Biochemist: The target is a cupin domain-containing protein from Chloroflexota, possibly just one domain of it: MTTFKYAQLPVTEVSPDMRRRLVHTDHIMLVIVDLDGPSTAVPLHQHPHEQISYIVEGEVNFVIGDGAERAVDRVGPGDAVVVPPDAPHTVEVLTESARVIDCFYPIREDFL

The starting design is a 63-residue minibinder: RAAFDAFLSRRERQRVMREFLARFDARSVRKILARARRRLARRRGGAVTEDEVLDYLYYFLFG

Predicted starting complex, target first:
Amino acid sequence: MTTFKYAQLPVTEVSPDMRRRLVHTDHIMLVIVDLDGPSTAVPLHQHPHEQISYIVEGEVNFVIGDGAERAVDRVGPGDAVVVPPDAPHTVEVLTESARVIDCFYPIREDFL
Amino acid sequence: RAAFDAFLSRRERQRVMREFLARFDARSVRKILARARRRLARRRGGAVTEDEVLDYLYYFLFG
């Protein structure tokens, strides 16, 4: 059994508006993302990794797709979003802050 | 069914990154870029260009 205590997880300040904590196995990564808001600072991005995003705190517009394919859904605590491989996506933080848990398969080696 | 194609070219991703970084003060931007340069240089085992750092940073910052 390996336990990771939240208070002892290393925090990466990715940008002034974004902090991240991560826990992973060889294959699955869980990322705790803290976002400052209200903000539209996160650009549309894509990656081949499968993603499930779970909203812990705050409210966001979750955006998937681009142009005519663009879809937006307002999500809050308890809601989850599935992001297909390589789908362009982002979040738009609607509250003063948000906490999102992102699950990835395979792990985001670019985060290590 | 094929996955989504890349929707931004490398040059467009670099432009998006410059616009994103422009929202922060110079000290914060220098820290972000220095970290990205160190991480990328370690992975490649050598010197890296500014354009390569911006391209790497796009993938490092956003999930």

Where do they meet?

Structural biologist: The binder's N-terminal loop and first helix lie along target P43 to Q46, its second helix passes target E13 to P16, and its C-terminus reaches target H45, H47 and H89. All structures here are computed, and every effect on binding is a judgment from the predicted interface, not a measurement.

Biochemist: We begin with F4R+D25S+G63P. Binder F4 rests on target D86, A87 and P88, D25 has no lasting contact, and the G63 backbone hydrogen-bonds to those three histidines.

Structural biologist: The step is predicted to be neutral, so the starting design remains the parent sequence. R4 only grazes target D86. P63 trades the bond to target H45 for one to R108 and lies against D102, F104 and F111. Gains and losses may cancel.

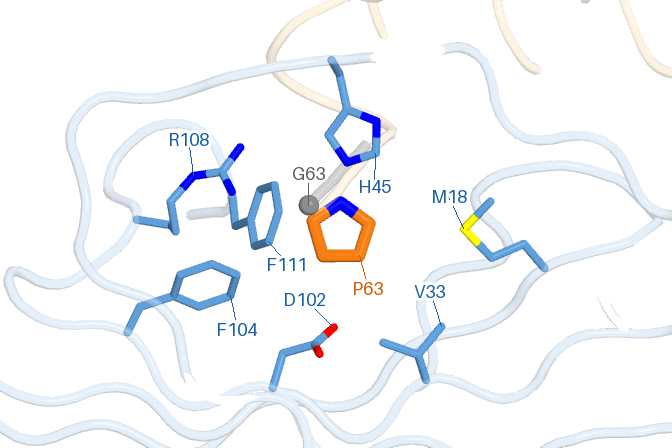
Binder edit G63P with target H45, D102, F104, R108 and F111; in close-ups the old side chain is gray, the new one orange and the target blue. In every panel, a dashed line is a polar contact in that particular model; a bond that most other predictions lack is treated as absent in the text.

Biochemist: What about F4L+L61Y+G63A? Besides F4 and G63, this replaces L61, which sits against target V14.

Structural biologist: Binding is predicted to weaken sharply, and the edits are dropped. The binder cannot be placed reliably, so there are no contacts to explain why.

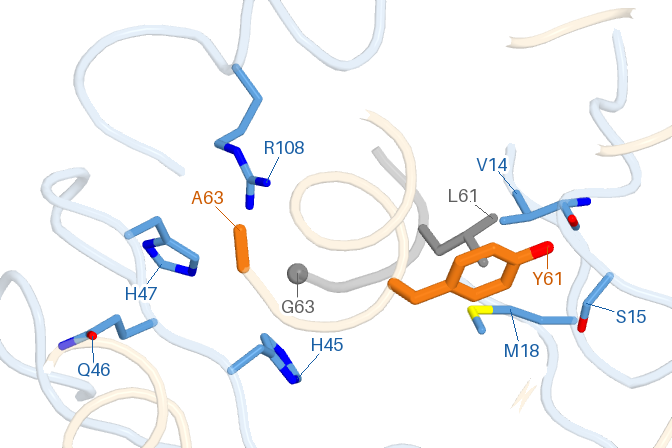
Binder edits G63A and L61Y with target V14, H45 and H47.

Biochemist: Next is F7Y+G63H, again changing the terminal glycine. Binder F7 nestles among target L44, H45, Q46 and P88, with a backbone hydrogen bond to Q46.

Structural biologist: This pair is expected to hurt badly and is not kept. No dependable binding mode emerges. The added hydroxyl might fit poorly where F7 sits, but neither edit is isolated.

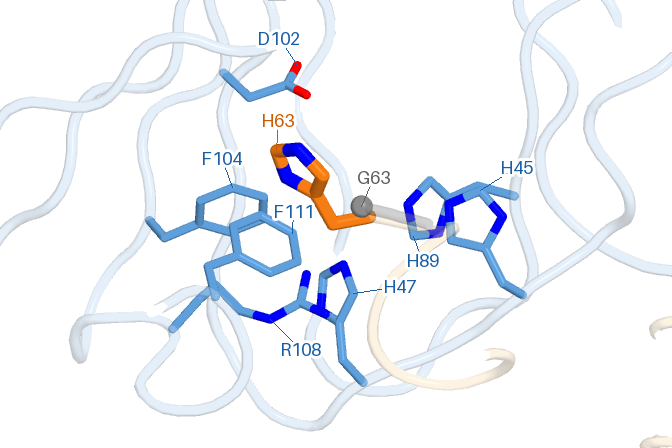
Binder edit G63H with target H45, H47, H89 and D102.

Biochemist: And V16Q+R43F+G63H? Binder V16 touches target P43, R43 hydrogen-bonds to the target E109 backbone, and G63 meets the histidines.

Structural biologist: That is predicted to strengthen binding, and it becomes the parent sequence. Q16 stays on target P43, while F43 just brushes L112. H63 keeps the backbone bonds, contacts target M18, V33 and F111, and hydrogen-bonds to R20 and D102. Binder R23 also reaches target T40 and A41. A ring with polar nitrogens plausibly suits this partly greasy, partly charged pocket, though the edits share the credit. Evidently G63H is not harmful in every setting.

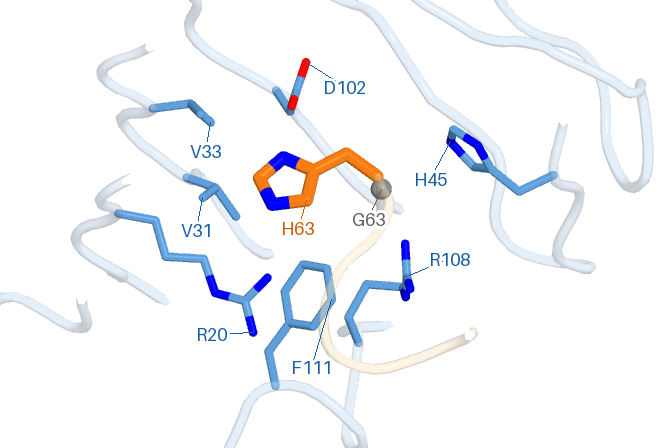
Binder edit G63H with target R20, V33, D102 and F111.

Biochemist: Take A3V+R39A+Y58F. Binder A3 grazes target P85, R39 hydrogen-bonds to the L112 backbone, and Y58 leans on H45 while bonding to the L44 backbone.

Structural biologist: The trio is predicted to be strongly deleterious, so the parent sequence stands. The placement is too uncertain to read. R39A and Y58F both remove hydrogen-bond donors, which may matter.

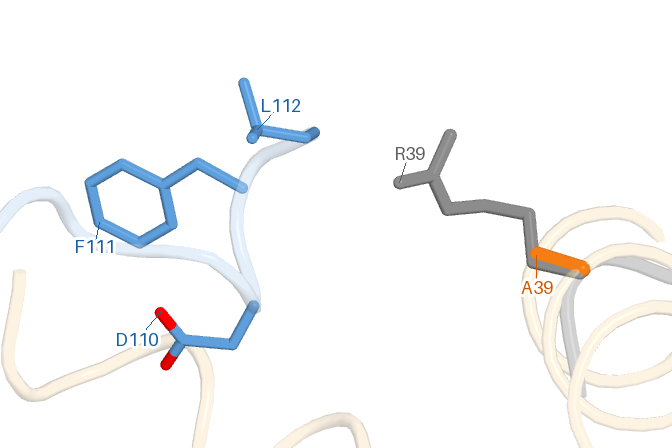
Binder edit R39A with target D110, F111 and L112.

Biochemist: How does A3S+F7K+F43R+H63I fare? Binder A3 and F43 make glancing contacts, F7 lies along target L44 to Q46, and H63 occupies the pocket.

Structural biologist: It is predicted to diminish binding and is set aside. S3 has no stable contact, K7 only skims target Q46, and R43 regains the E109 backbone. I63 touches target M18 and V91 but cannot make histidine's side-chain bonds to R20 and D102. Binder D5 and Q16 lose contacts too. Losing both rings probably outweighs a new salt bridge from binder R23 to target D17.

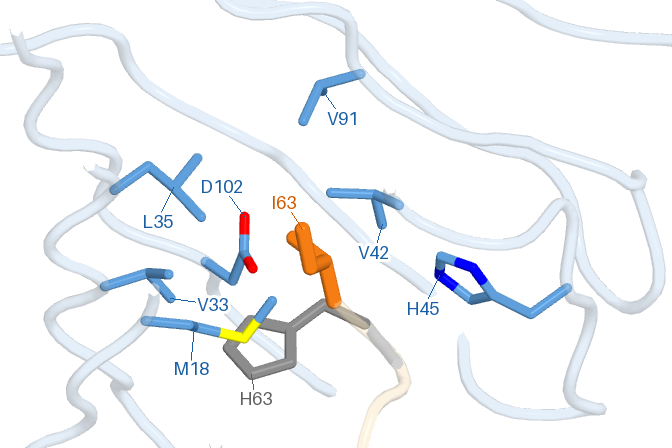
Binder edit H63I with target M18, V33, V91 and D102.

Biochemist: Then R35L+F62V. Binder R35 hydrogen-bonds to the backbone of target E13 and V14. F62 covers target V42, P43 and H45, and its backbone bonds to R108.

Structural biologist: Expect a large loss of binding; neither edit stays. The prediction settles on no clear arrangement. Leucine cannot donate arginine's bonds and valine covers less than phenylalanine, so either could be responsible.

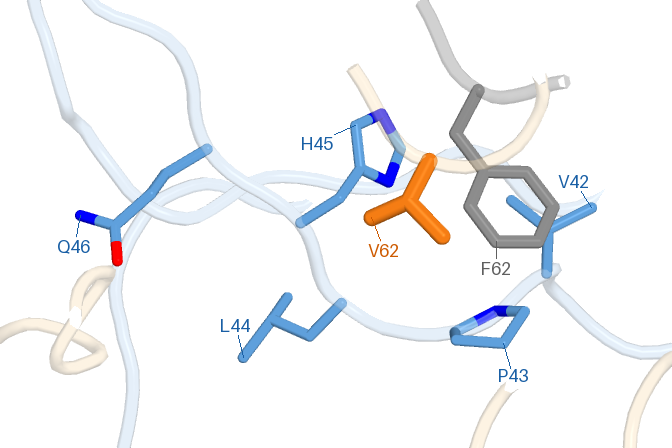
Binder edit F62V with target V42, P43 and H45.

Biochemist: What of Q16L+I32V+L61W+H63T? Binder Q16, I32 and L61 touch target P43, S15 and V14 respectively, and H63 bonds to R20 and D102.

Structural biologist: These are predicted to weaken binding greatly and are discarded. Without a trustworthy complex I can only guess that threonine is too short for those bonds, or tryptophan too bulky beside target V14.

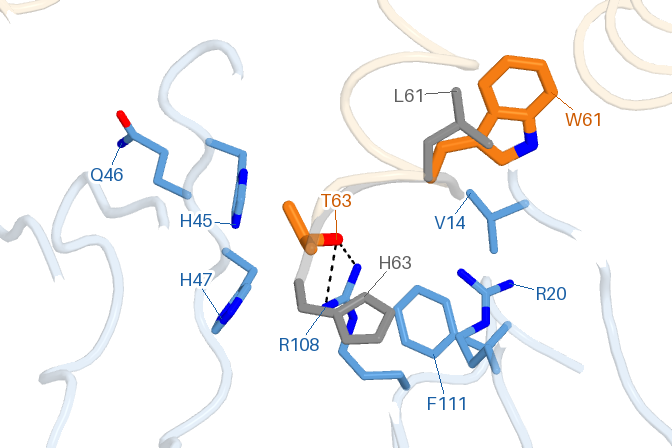
Binder edits H63T and L61W with target V14, R20, H45 and F111.

Biochemist: Now A3N+F7N+R23S. Binder A3 is at the fringe, F7 sits between target L44 and P88, and R23 bonds to the backbone of T40 and A41.

Structural biologist: The parent sequence stays, because this is expected to hurt severely. The binder's position is unresolved. Small polar residues probably replace neither the ring's surface nor arginine's reach.

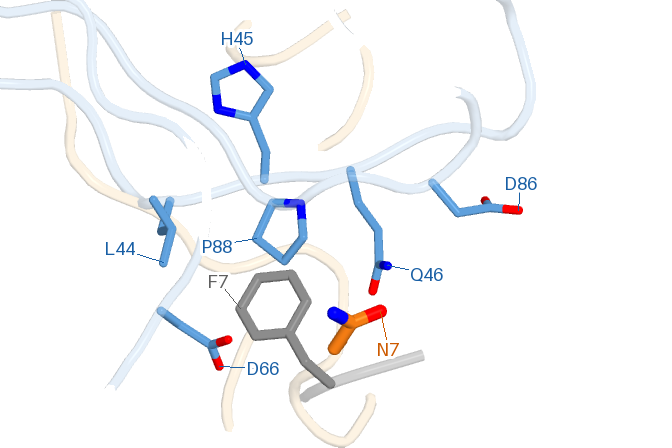
Binder edit F7N with target L44, Q46 and P88.

Biochemist: Consider F20V+R39F. Binder F20 lies over target V42 and P43, and R39 bonds to the L112 backbone.

Structural biologist: A steep drop in binding is predicted, and both are rejected. No reliable contacts can be read, but losing a ring over a nonpolar patch or a donor near target L112 could each be costly.

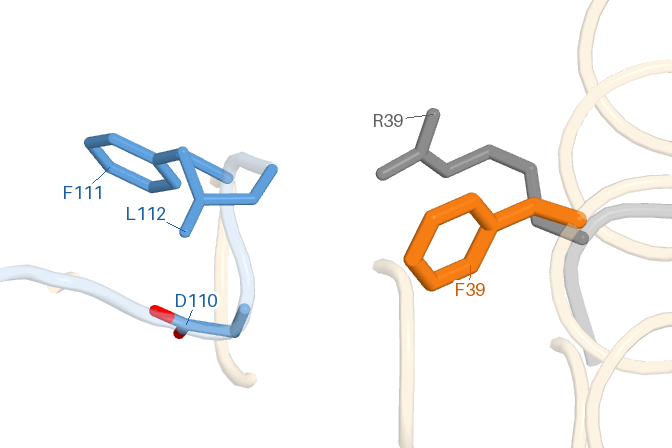
Binder edit R39F with target D110, F111 and L112.

Biochemist: And F4Y+F20M+F62Y? These binder phenylalanines touch target D86 to P88, V42 and P43, and V42, P43 and H45, respectively.

Structural biologist: Conservative as they look, together they are predicted to be highly deleterious and are not retained. The docking is uncertain, leaving the cause unexplained.

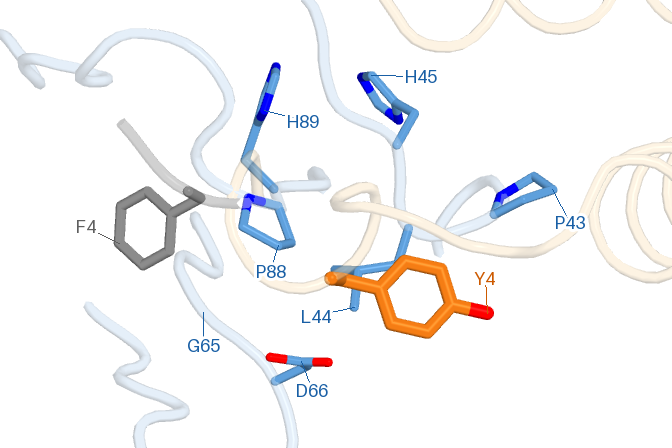
Binder edit F4Y with target G65, D66 and P88.

Biochemist: Next comes F20Y+Y59G. Binder F20 covers target V42 and P43, while Y59 touches D110 and bonds to R108 through its backbone.

Structural biologist: This is predicted to boost binding, giving a new parent sequence. Y20 keeps its contacts and adds a hydrogen bond to target S15. G59 retains the R108 bond, which needs no side chain. Binder Y58 gains target P43, though D5 loses its bond to Q46. My inference is that tyrosine preserves the ring that valine and methionine lacked while adding a useful hydroxyl.

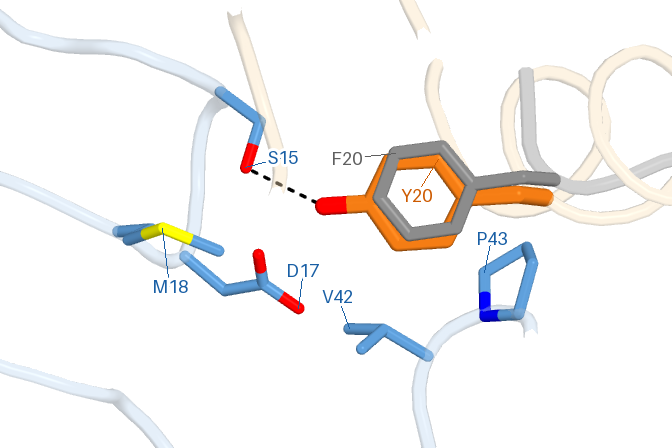
Binder edit F20Y with target S15, V42 and P43.

Biochemist: What about F60R+H63Q? Binder F60 rests on target F111 with a backbone bond to R20, and H63 spans R20, V33, D102 and F111.

Structural biologist: The pair is expected to hurt, so it is left behind. R60 contacts target D110 instead, binder L61 takes over the R20 backbone bond, and G59 loses target R108. Q63 still bonds to target R20 and D102 but no longer to H45. Glutamine mimics much of histidine, so losing the F60 ring may contribute.

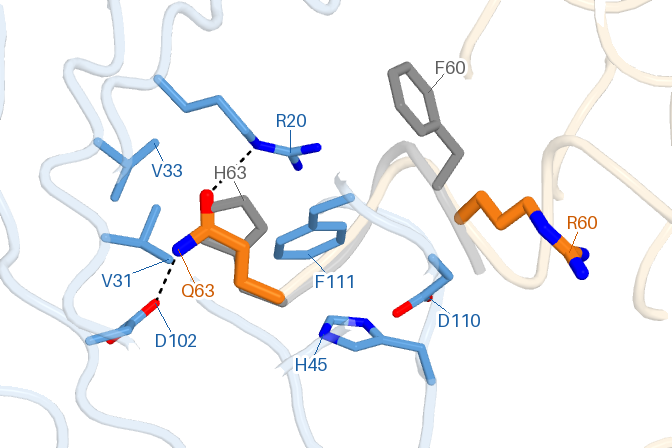
Binder edits H63Q and F60R with target R20, D102, D110 and F111.

Biochemist: Then F4R+A6G. Binder F4 lies on target D86 to P88, and A6 has no lasting contact.

Structural biologist: It is predicted to be beneficial, and the parent sequence takes both. Neither new residue holds onto the target, so contacts do not explain the gain. The F4 ring appears dispensable here.

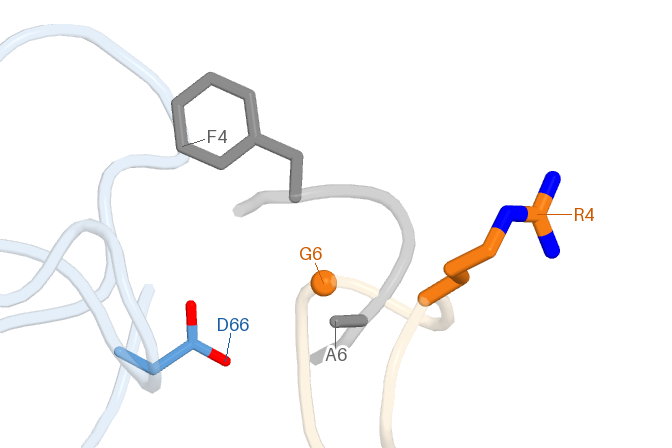
Binder edits F4R and A6G with target D66.

Biochemist: How about G6L+Q16M+R39K+L61A? Binder G6 makes no stable contact, Q16 touches target P43, R39 bonds to L112, and L61 meets V14.

Structural biologist: Binding is predicted to diminish drastically, and the parent sequence is unchanged. There is no credible fit to inspect. Every variant altering L61 so far fares poorly, but always with other edits present.

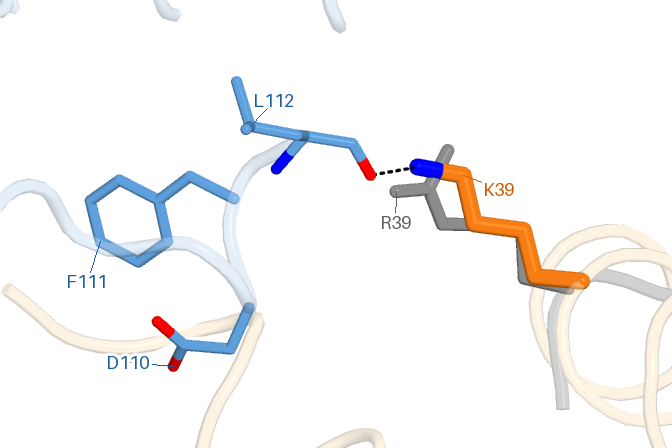
Binder edit R39K with target D110, F111 and L112.

Biochemist: Take Y20N+F24N+G59E+H63R. Binder Y20 bridges target S15, V42 and P43, F24 covers S15 to D17, G59 bonds to R108, and H63 fills the pocket.

Structural biologist: This set is expected to hurt a great deal and is dropped. The complex is poorly defined. Removing three rings may sacrifice too much packing, and arginine could be repelled by target R20.

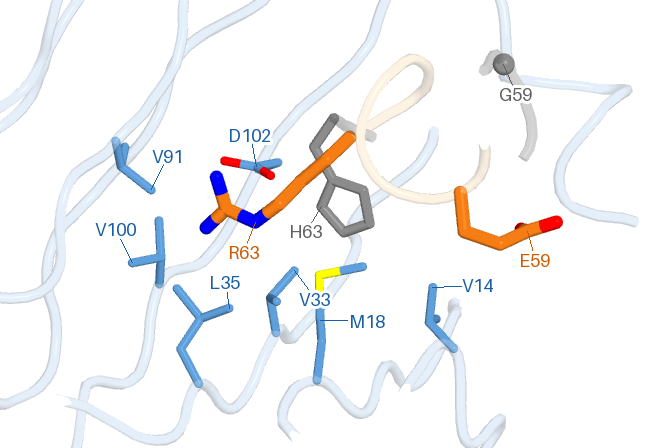
Binder edits H63R and G59E with target M18, V33 and D102.

Biochemist: Now F7Y+L8F+M17V. Binder F7 lies on target L44 to Q46 and P88, L8 grazes L44, and M17 has no regular partner.

Structural biologist: These are predicted to strengthen binding and enter the parent sequence. The loop shifts: F8 takes over F7's spot and bonds to target Q46 through its backbone, while Y7 moves to D86. V17 stays uninvolved. Binder G6 gains a bond to target Q46, Q16 bonds to the L44 backbone and E19 touches P43, though Y58 lets go of P43 and L44. The spot seems to favor phenylalanine from either position, which could explain why F7Y fared poorly without L8F.

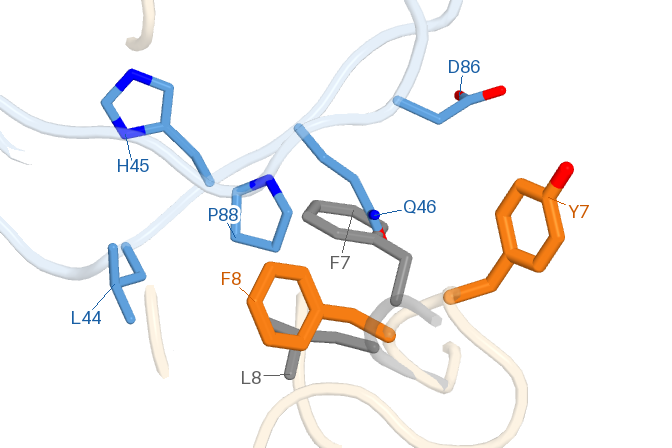
Binder edits F7Y and L8F with target L44, Q46, D86 and P88.

Biochemist: And A36G+R42A? Binder A36 has no persistent contact, and R42 skims target L112.

Structural biologist: Binding is predicted to be essentially unchanged, so the parent sequence stays. Neither new residue engages the target, and there was probably little to lose.

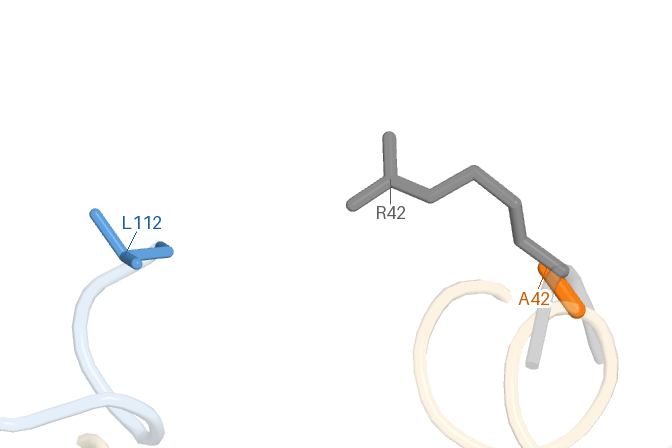
Binder edit R42A with target L112.

Biochemist: What about R23Y+R39K+A41R+V48P? Binder R23 bonds to target T40 and touches V42, R39 bonds to the L112 backbone, and A41 and V48 have no stable contacts.

Structural biologist: The combination is expected to help and becomes the parent sequence. Y23 settles on target A41, K39 keeps the L112 bond, and binder R41 and P48 remain unengaged. Binder Y20 gains target A41 and F60 gains T12, while E19 loses P43 and R35 loses V14. Added aromatic packing may be the reason, though no edit is isolated. Lysine apparently suffices as the donor at 39.

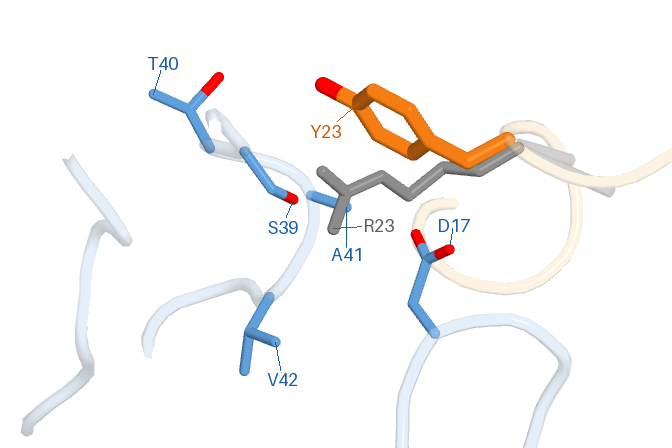
Binder edit R23Y with target T40, A41 and V42.

Biochemist: Which design is best overall?

Structural biologist: That one, predicted to bind far better than the start, with a confidently modelled interface: RAARDGYFSRRERQRQVREYLAYFDARSVRKILARARRKLRRFRGGAPTEDEVLDYLYGFLFH

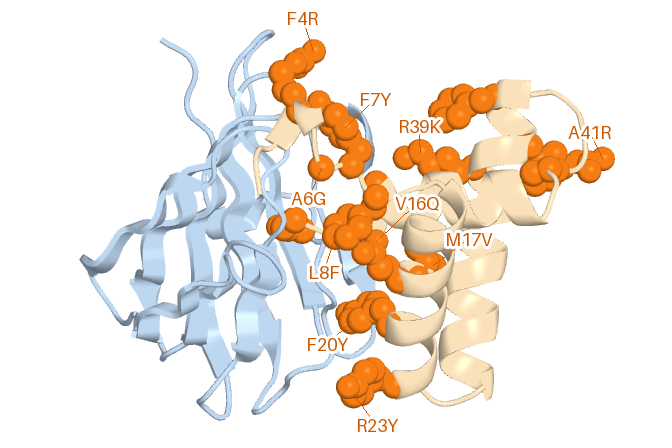
The whole final complex, with the target pale blue, the binder pale orange and side chains that differ from the start as orange spheres.

Biochemist: So what does this target want from a binder?

Structural biologist: The predictions favor histidine at binder position 63, bonding to target R20 and D102 while lying against V33 and F111. They favor aromatic rings along target A41 to Q46, supplied by binder F8, Y20, Y23, Y58 and F62, with Y20 also bonding to target S15. Binder F24 covers target S15 to D17, and F60 covers T12 and V14.

Side-chain donors at binder 16, 35 and 39 reach the target backbone at L44, E13 and L112, and glycine suffices at 6 and 59, where the backbone does the bonding. Binder positions 4, 36 and 42 look tolerant.

The predictions argue against stripping rings from the central contacts, removing the donors at 35 and 39, or replacing H63, and suggest caution with L61 and with tyrosine at 62. Those warnings all come from combined edits, so each is an inference about the individual position.